Designing an antibody against a Nocardia recombinase domain

A tryptophan sits on one helix of this site, neighbouring a second helix that mixes hydrophobic and acidic side chains. The target is a resolvase/invertase-type recombinase catalytic domain-containing protein from Nocardia, and the binder is an antibody Fv. Every structure and binding effect described here is computed rather than measured.

Target: MIYGYARAAHPWDLTVEVVSLRRSGCDHVFHDAYTEDDPREDWAQLIERVQPGDTIRFVEFDRVARDTDEAVFILDGLTELGVQTEFLVHRH

Starting antibody: VH: QVQLVQSGAEVRKPGASTKVSCKASGYAFRFYFIHWVRQAPGQGLEWMGIILPYNGSTTYAQKLQGRVTMTRDTSTSTVYMELSSLRSEDTAVYYCARDKGFGAYPTGEMDYWGQGTLVTVSS VL: QSVLTQPSSVSGTPGQRVTISCSGSSSNIGSNSVNWYQQLPGTAPKLLIYGNSIRPSGVPDRFSGSKSGTSASLAISGLQSEDEADYYCAAYDSSLNAGVFGGGTKLTVL

Structure prediction before any mutation:
């Protein structure tokens, strides 16, 4: 399975990201908005669904988390789950 | 299947220490916070603290600061809660519970609980 | 006393709808999601509601949660005898940097 995950502060940006991920061939796209509460409801559901060999696709690296330390933590955890990560936009 | 299995009941004298274990299975142990919550007989739930097994990071309830220590052993997927200088009011069932959040910040949502460990402090 | 305030008891008869209130402050319920736990006699608590209103898999849809301002409510419709338990609300409190619980509500099914 190839899952997309989108996260944005504004609904319009979120829609653009979801469309981009669907066009890239994701089987399903999960999405959360940045809010003050920030429950990350779709993220939690995505993590419950993934299996070894699945892929999570993001638009770019900073959609993984709000800060670099959390992003590294999350990517390390996905590696331990056997889940691959991909980005639509590469910086390197 | 996610499971949290705790060590057995204990009886301790005032002034002693107790160390309760919580062995996790069925999930990526290092990447989910573990809470400790206690319940005195006939009383409500009291939050004691939280540990992130990834790096051993902890936060403790202010009233327990200085008496509680939470640790983990990633090779056995086990967390420990040690409470020192025991008093009779520390008599309680002690629970470990997994925070459901996969991330470096806890959600406070405890989705799986251990069976509980009764610690009795009697003179 | 508990940081979150709940009634000590609530009762109802089978088939009725009951509500359990939970009152907090801007540092907990006002800024953060509310969770609810069910504790059957002699057992560990079980997550019943998270994110204010979301049911985990396996929780019947007759349980519902809501939040308004600094207060939250758990509603149980179609009350059944197996619903007799203690119920706790919980939230993160940013001023204490800690999880906080309500004092618990004993639900009696008459």
């Amino acid at each position: 399975m190839i899952y997309g995950y989108a996260r944005a502060a504004h609904p319009w940006d979120l829609t653009v990201e979801v469309v981009s991920l669907r066009r890239s061939g994701c089987d399903h796209v999960f999405h959360d908005a940045y809010t003050e509460d920030d429950p990350r409801e779709d993220w939690a559901q995505l993590i419950e669904r993934v299996q070894p060999g699945d892929t999570i696709r993001f638009v770019e690296f900073d959609r993984v988390a709000r800060d670099t330390d959390e992003a590294v933590f999350i990517l390390d955890g996905l590696t331990e789950l056997g889940v691959q990560t991909e980005f639509l936009v590469h910086r390197h | 299947q996610v499971q949290l299995v705790q060590s057995g009941a204990e009886v301790r004298k005032p002034g002693a220490s107790t160390k309760v274990s919580c062995k996790a299975s069925g999930y990526a142990f290092r990447f989910y916070f573990i809470h400790w919550v206690r319940q005195a007989p006939g009383q409500g739930l009291e939050w004691m603290g939280i540990i992130l097994p990834y790096n051993g990071s902890t936060t403790y309830a202010q009233k327990l600061q200085g008496r509680v220590t939470m640790t983990r052993d990633t090779s056995t997927s086990t967390v420990y809660m040690e409470l020192s200088s025991l008093r009779s009011e520390d008599t309680a069932v002690y629970y470990c519970a997994r925070d459901k959040g996969f991330g470096a910040y806890p959600t406070g949502e405890m989705d799986y609980w251990g069976q509980g460990t009764l610690v009795t402090v009697s003179s | 006393q508990s940081v979150l305030t709940q009634p000590s008891s609530v009762s109802g008869t089978p088939g009725q709808r009951v509500t359990i209130s939970c009152s907090g402050s801007s540092s907990n319920i006002g800024s953060n999601s509310v969770n609810w736990y069910q504790q059957l006699p002699g057992t560990a608590p079980k997550l019943l509601i998270y994110g204010n209103s979301i049911r985990p898999s396996g929780v019947p849809d007759r349980f519902s949660g809501s939040k308004s301002g600094t207060s939250a409510s758990l509603a149980i419709s179609g009350l059944q005898s197996e619903d007799e338990a203690d119920y706790y609300c919980a939230a993160y409190d940013s001023s204490l940097n800690a999880g906080v619980f309500g004092g618990g509500t004993k639900l009696t099914v008459l």

Numbering runs sequentially along each chain. Antibody residues are marked VH or VL, and unmarked residues belong to the target. Each mutant is made from, and compared with, the parent, meaning the best design so far.

1. Problem: VH Phe31, in CDR-H1, lies against Phe73, Asp76, Gly77 and Glu80. Is VH Phe31→Lys a stronger binder, a weaker one, or no different? Solution: A much weaker binder, by prediction, with no reliable placement on the target. Despite the nearby acids, a flexible, charged chain probably cannot replace a broad ring against this helix.

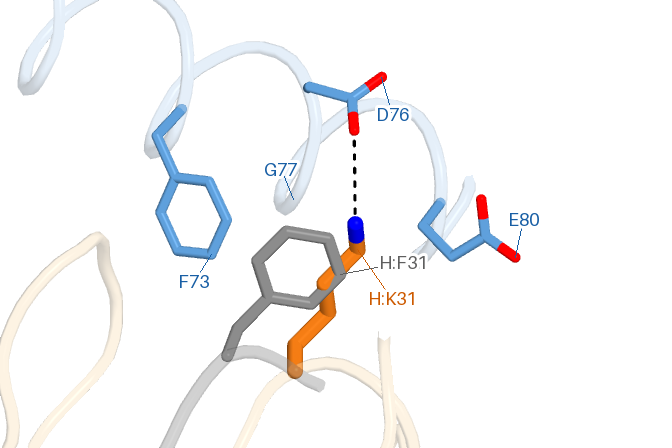
VH Phe31→Lys near Phe73, Asp76, Gly77 and Glu80, with the old side chain gray, the new one orange and target residues blue. Each close-up shows one of several predicted models, with close polar atoms joined by dashes; the text counts only contacts that most of the models share.

2. Problem: VH Phe31 has those same partners, while framework residue VL Tyr50 has no steady contact. What does VH Phe31→Tyr/VL Tyr50→Trp do to complex formation? Solution: It is predicted to be favoured, and this mutant becomes the parent. VH Tyr31 keeps the ring contacts and hydrogen-bonds to Asp76, while the larger VL Trp50 reaches Pro39, Glu41 and Ala44. Two hydrogen bonds disappear elsewhere. Either substitution, or both, could supply the gain.

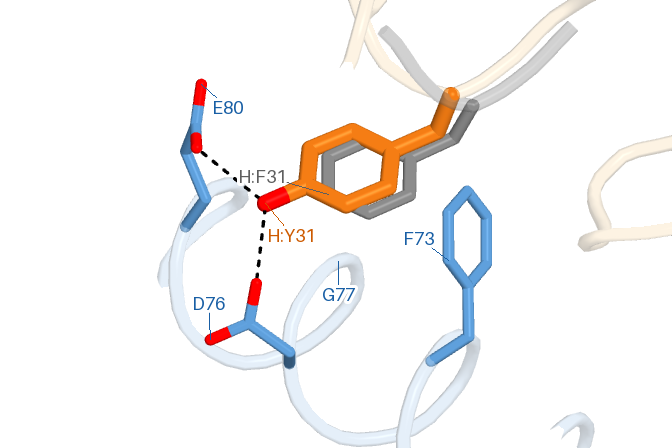
VH Phe31→Tyr beside Phe73, Asp76, Gly77 and Glu80.

3. Problem: VH Gly101, in CDR-H3, makes no lasting contact. Should we expect VH Gly101→Tyr to boost binding? Solution: Yes, a boost is predicted, and the substitution is kept. The tyrosine rests against Arg40, Trp43 and Glu70 and hydrogen-bonds to Arg40 and Glu70. Filling this space with a polar-tipped ring apparently outweighs losing the salt bridge from VH Lys100 to Glu48.

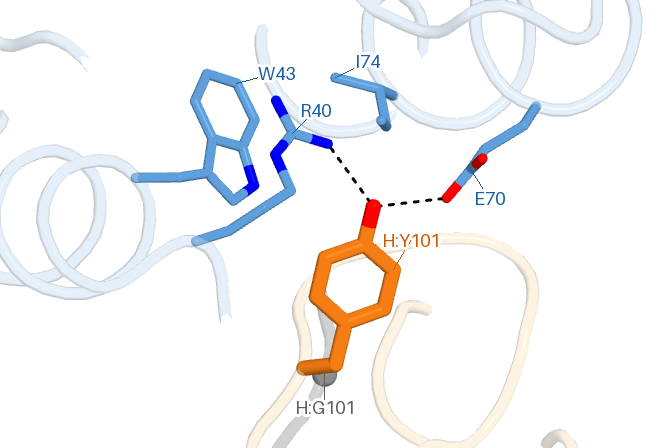
VH Gly101→Tyr among Arg40, Trp43, Glu70 and Ile74.

4. Problem: VH Tyr31 now hydrogen-bonds to both Asp76 and Glu80. VH Phe102, in CDR-H3, nestles among Trp43, Ile47, Ile74, Gly77, Leu78 and Leu81. How does VH Tyr31→Phe/VH Phe102→Leu affect recognition? Solution: Modelled recognition suffers. VH Phe31 keeps the packing but has no hydroxyl for the acids, and VH Leu102 leaves the hydrophobic pocket for Ala44 and a backbone hydrogen bond to Arg40. This pair alone cannot show which loss matters.

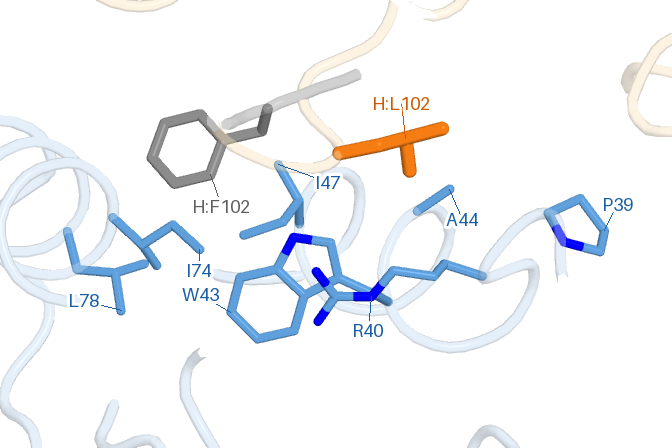
VH Phe102→Leu with Pro39, Arg40, Trp43, Ala44, Ile47, Ile74 and Leu78.

5. Problem: VH Tyr31 covers the helix from Phe73 to Glu80, and VL Ile54, in CDR-L2, touches Pro39 and Glu41. Does VH Tyr31→Gln/VL Ile54→Leu bind more strongly, more weakly, or the same? Solution: More weakly, according to the prediction. VL Leu54 keeps both partners. VH Gln31 touches Phe73 and Gly77 and bonds to the Phe73 backbone, but abandons both acids, making it the likelier cause.

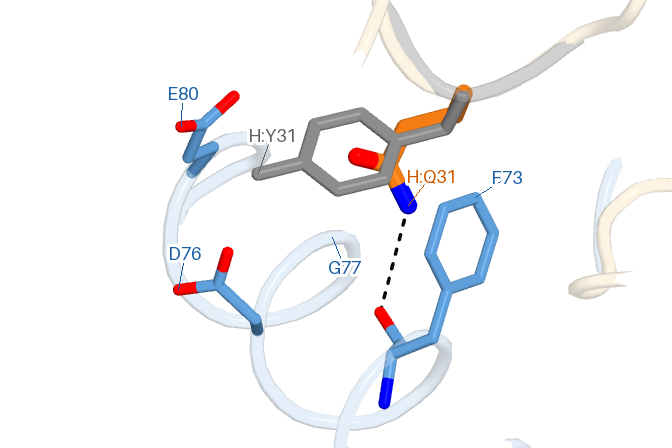
VH Tyr31→Gln beside Phe73, Asp76, Gly77 and Glu80.

6. Problem: VL Gly51, in CDR-L2, only grazes Pro39. What happens to complex formation with VL Gly51→Phe? Solution: It is predicted to be disfavoured, although the ring gains contact with Asp37, Asp38 and Pro39. Covering two carboxylates with a group that cannot hydrogen-bond to them may cost more than the packing returns.

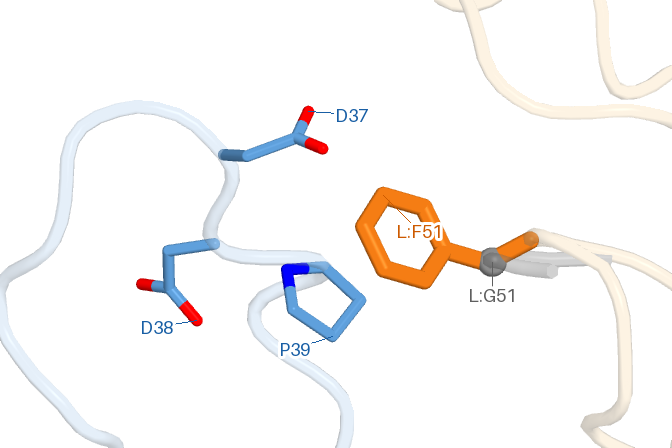
VL Gly51→Phe next to Asp37, Asp38 and Pro39.

7. Problem: VH Arg30 forms a salt bridge with Glu80, and VH Tyr31 bonds to Asp76 and Glu80. Should VH Arg30→Tyr/VH Tyr31→His improve binding? Solution: No, expect a steep decline. VH Tyr30 merely leans on Glu80, while VH His31 still bonds to both acids and touches Phe73 and Gly77. The lost charge pair and the smaller ring are both plausible causes.

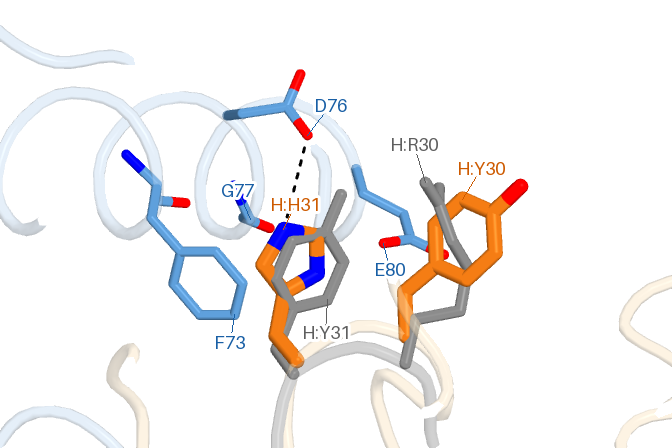
VH Arg30→Tyr/VH Tyr31→His facing Phe73, Asp76, Gly77 and Glu80.

8. Problem: VH Phe102 occupies the pocket between the Trp43 and Ile74 helices. How well does VH Phe102→Leu, on its own, recognise the target? Solution: Predicted recognition looks essentially the same, so the parent stays. The leucine retains only Ile74, suggesting that the ring's extensive packing is dispensable. This also points to the missing VH Tyr31 hydroxyl as the problem in mutant 4.

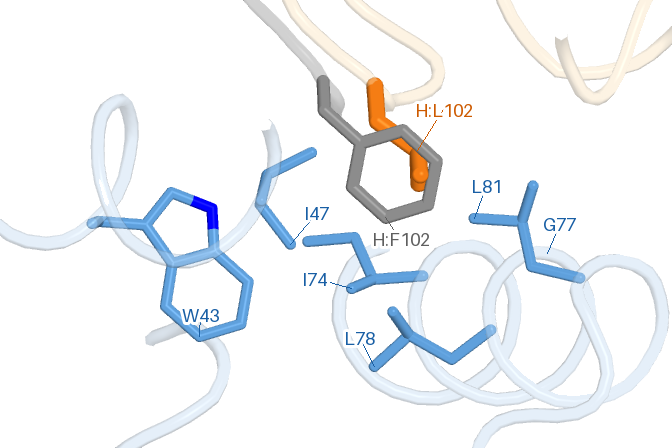
VH Phe102→Leu amid Trp43, Ile47, Ile74, Gly77, Leu78 and Leu81.

9. Problem: VH Tyr54, in CDR-H2, rests on Phe73. Is VH Tyr54→Leu stronger, weaker, or unchanged as a binder? Solution: Weaker, as computed. The leucine still touches Phe73, though VH Tyr101 loses contact with Trp43. An aromatic partner may suit Phe73 better than a branched aliphatic one.

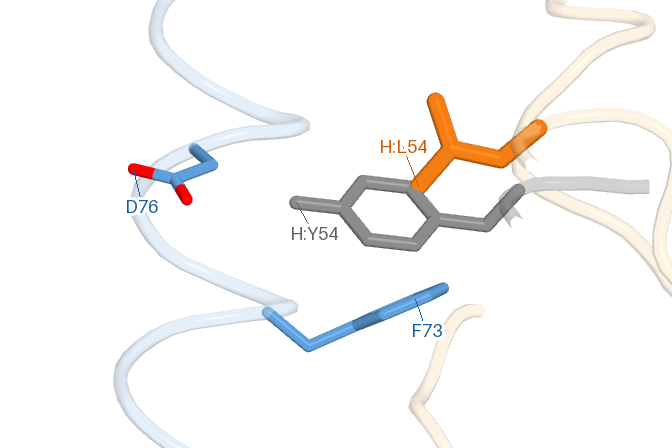
VH Tyr54→Leu near Phe73 and Asp76.

10. Problem: VH Phe102 sits in its pocket, and VL Ser31, in CDR-L1, brushes Asp37. What does VH Phe102→Leu/VL Ser31→Thr mean for complex formation? Solution: It is predicted to be about unaffected, and neither substitution is kept. VH Leu102 again touches only Ile74, and VL Thr31 finds no steady partner. The match with mutant 8 suggests that this peripheral VL change matters little.

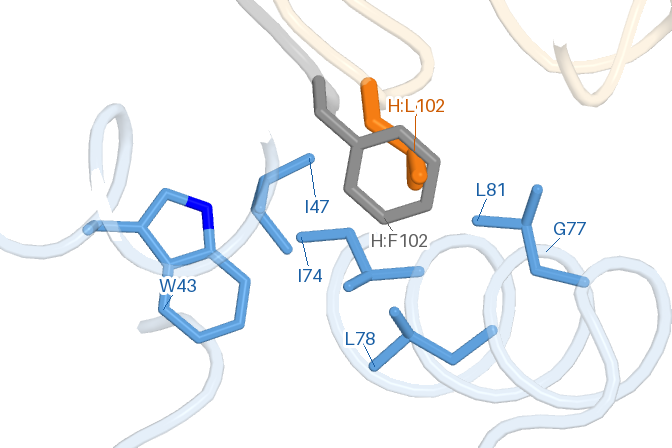
VH Phe102→Leu against Trp43, Ile47, Ile74, Gly77, Leu78 and Leu81.

11. Problem: VH Ala104, in CDR-H3, contacts Glu70 and Phe73. Can we expect VH Ala104→Pro to strengthen binding? Solution: Yes, the prediction improves, giving a new parent. Proline keeps the same partners, while VH Tyr101 and VH Phe102 lose contact with Trp43. The contacts do not explain the gain, but proline may stiffen the loop in a useful shape.

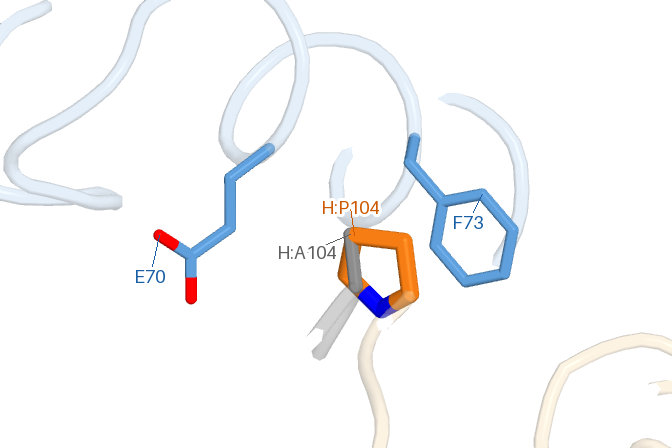
VH Ala104→Pro beside Glu70 and Phe73.

12. Problem: VH Phe102 now touches Ile47, Ile74, Gly77, Leu78 and Leu81. What is the effect of VH Phe102→Tyr on recognition? Solution: Modelled recognition suffers badly. The tyrosine gains Trp43, loses Leu81 and hydrogen-bonds to the backbone of Ile74 and Leu78. Those new bonds may come at the price of forcing a longer side chain into a tight pocket.

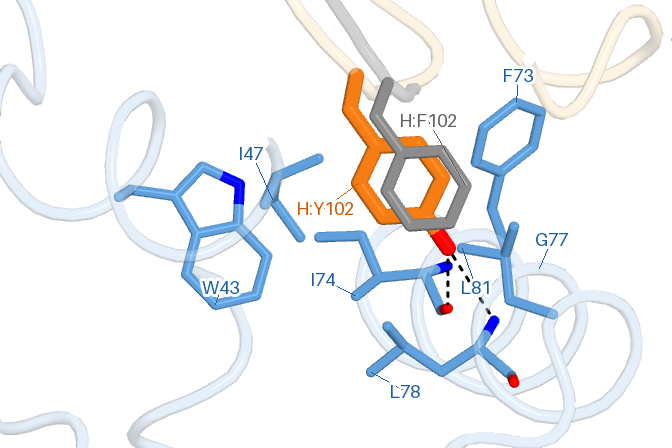
VH Phe102→Tyr among Trp43, Ile47, Phe73, Ile74, Gly77, Leu78 and Leu81.

13. Problem: VH Gly103, in CDR-H3, skims Phe73 and Ile74. Does VH Gly103→Met count as stronger, weaker, or no change? Solution: It is predicted to bind far more weakly. The methionine lies against Arg40 and Trp43 instead, while VH Tyr101 loses its bond to Glu70 and VH Phe102 loses Leu78. Accommodating a side chain here probably distorts the loop.

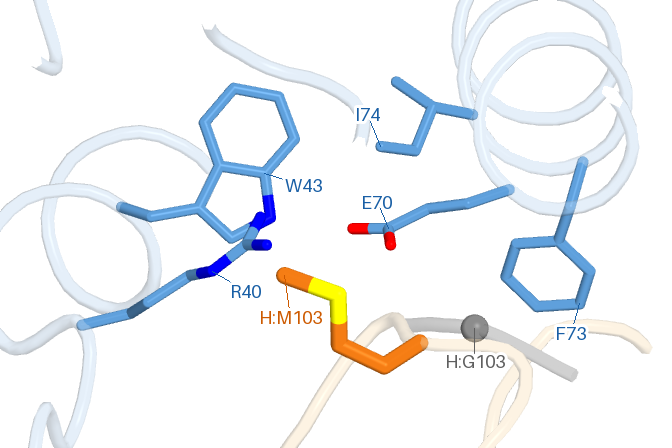
VH Gly103→Met with Arg40, Trp43, Glu70, Phe73 and Ile74.

14. Problem: VH Lys100 has only a glancing contact with Ala44, and VH Phe102 fills the hydrophobic pocket. How does complex formation respond to VH Lys100→Arg/VH Phe102→Asn? Solution: It is predicted to be favoured, and both substitutions carry forward. VH Asn102 hydrogen-bonds to Trp43 and touches Ile47, while VH Arg100 just brushes Pro39 and Ala44. Elsewhere, VL Ser57 gains a bond to Glu48 and VH Tyr31 loses its bond to Asp76. A compact polar partner may suit Trp43, but neither substitution is tested alone.

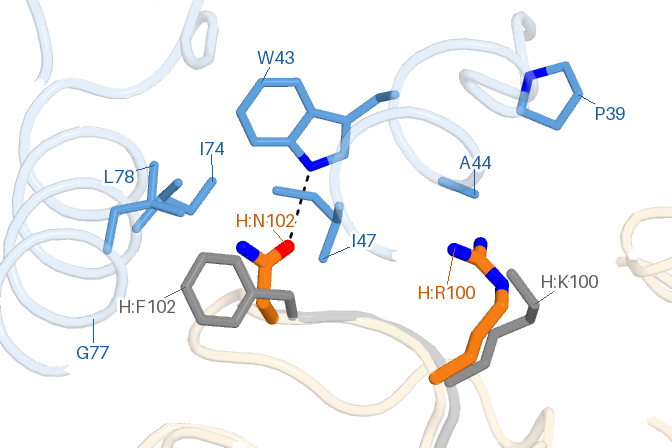
VH Lys100→Arg/VH Phe102→Asn near Pro39, Trp43, Ala44, Ile47, Ile74, Gly77 and Leu78.

15. Problem: VH Gly103 still lies lightly against Phe73 and Ile74. Should we expect a boost in binding from VH Gly103→Asn? Solution: No, expect a large decline, with no dependable bound arrangement. Since methionine also fares poorly, this position probably needs glycine's small size or backbone freedom.

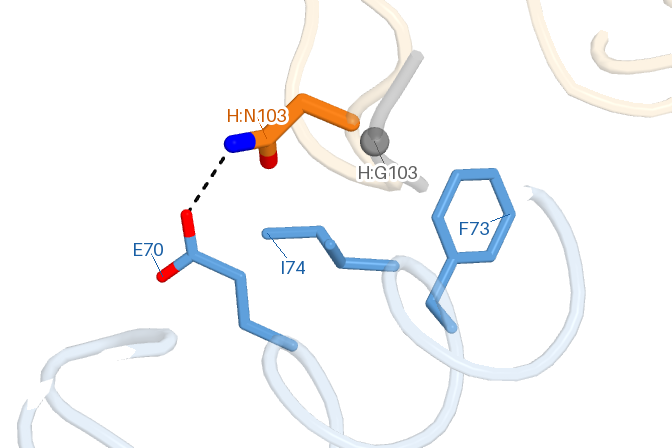
VH Gly103→Asn near Glu70, Phe73 and Ile74.

16. Problem: VH Asn102 contacts Trp43 and Ile47, and VL Trp50 spans Pro39, Glu41 and Ala44. What does VH Asn102→Phe/VL Trp50→Tyr do to recognition? Solution: Predicted recognition falls sharply. VH Phe102 re-enters the pocket and VH Arg100 gains a salt bridge to Glu41, but VL Tyr50 reaches only Glu41 and VL Ser57 loses Glu48. The reduced VL contact may be responsible, although the two reversions cannot be separated.

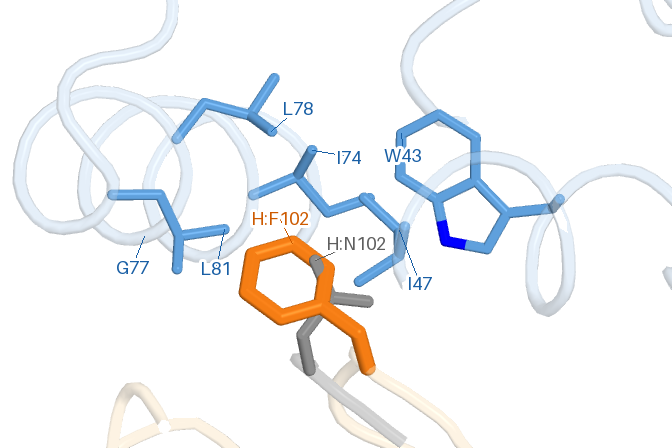
VH Asn102→Phe amid Trp43, Ile47, Ile74, Gly77, Leu78 and Leu81.

The best design overall is mutant 14, which carries VH Phe31→Tyr/VH Lys100→Arg/VH Gly101→Tyr/VH Phe102→Asn/VH Ala104→Pro/VL Tyr50→Trp. It is predicted to bind far better than the start, with a confidently modelled interface.

Final antibody: VH: QVQLVQSGAEVRKPGASTKVSCKASGYAFRYYFIHWVRQAPGQGLEWMGIILPYNGSTTYAQKLQGRVTMTRDTSTSTVYMELSSLRSEDTAVYYCARDRYNGPYPTGEMDYWGQGTLVTVSS VL: QSVLTQPSSVSGTPGQRVTISCSGSSSNIGSNSVNWYQQLPGTAPKLLIWGNSIRPSGVPDRFSGSKSGTSASLAISGLQSEDEADYYCAAYDSSLNAGVFGGGTKLTVL

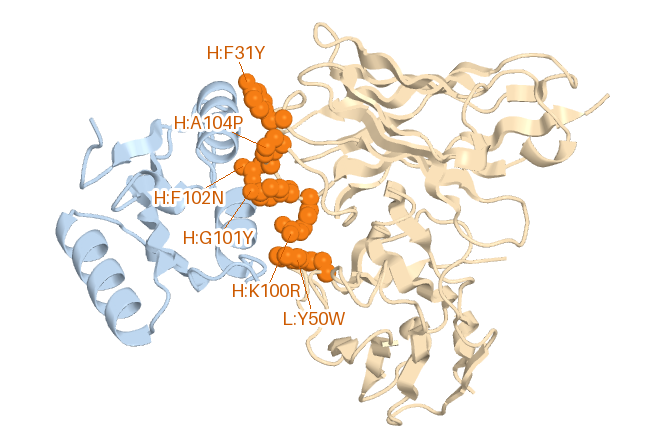
The whole final complex, with the target pale blue, the antibody pale orange and side chains that differ from the start as orange spheres.

Against this target, the predictions favour rings around Phe73: tyrosine at VH 31 and VH 54, and proline at VH 104. They favour polar partners for the acids on that helix, with VH Tyr101 and VH Tyr105 bonding to Glu70 and VH Arg30 pairing with Glu80. On the other side of the site, the best model uses VL Trp50 to cover Pro39, Glu41 and Ala44, and a small polar VH Asn102 to bond to Trp43, though both arrive alongside other substitutions.

The predictions argue for keeping glycine at VH 103, and against tyrosine at VH 102, leucine at VH 54, phenylalanine at VL 51, or giving up tyrosine at VH 31. Extra contacts alone are a poor guide here, since a new side chain must also suit the chemistry it meets and the loop that carries it.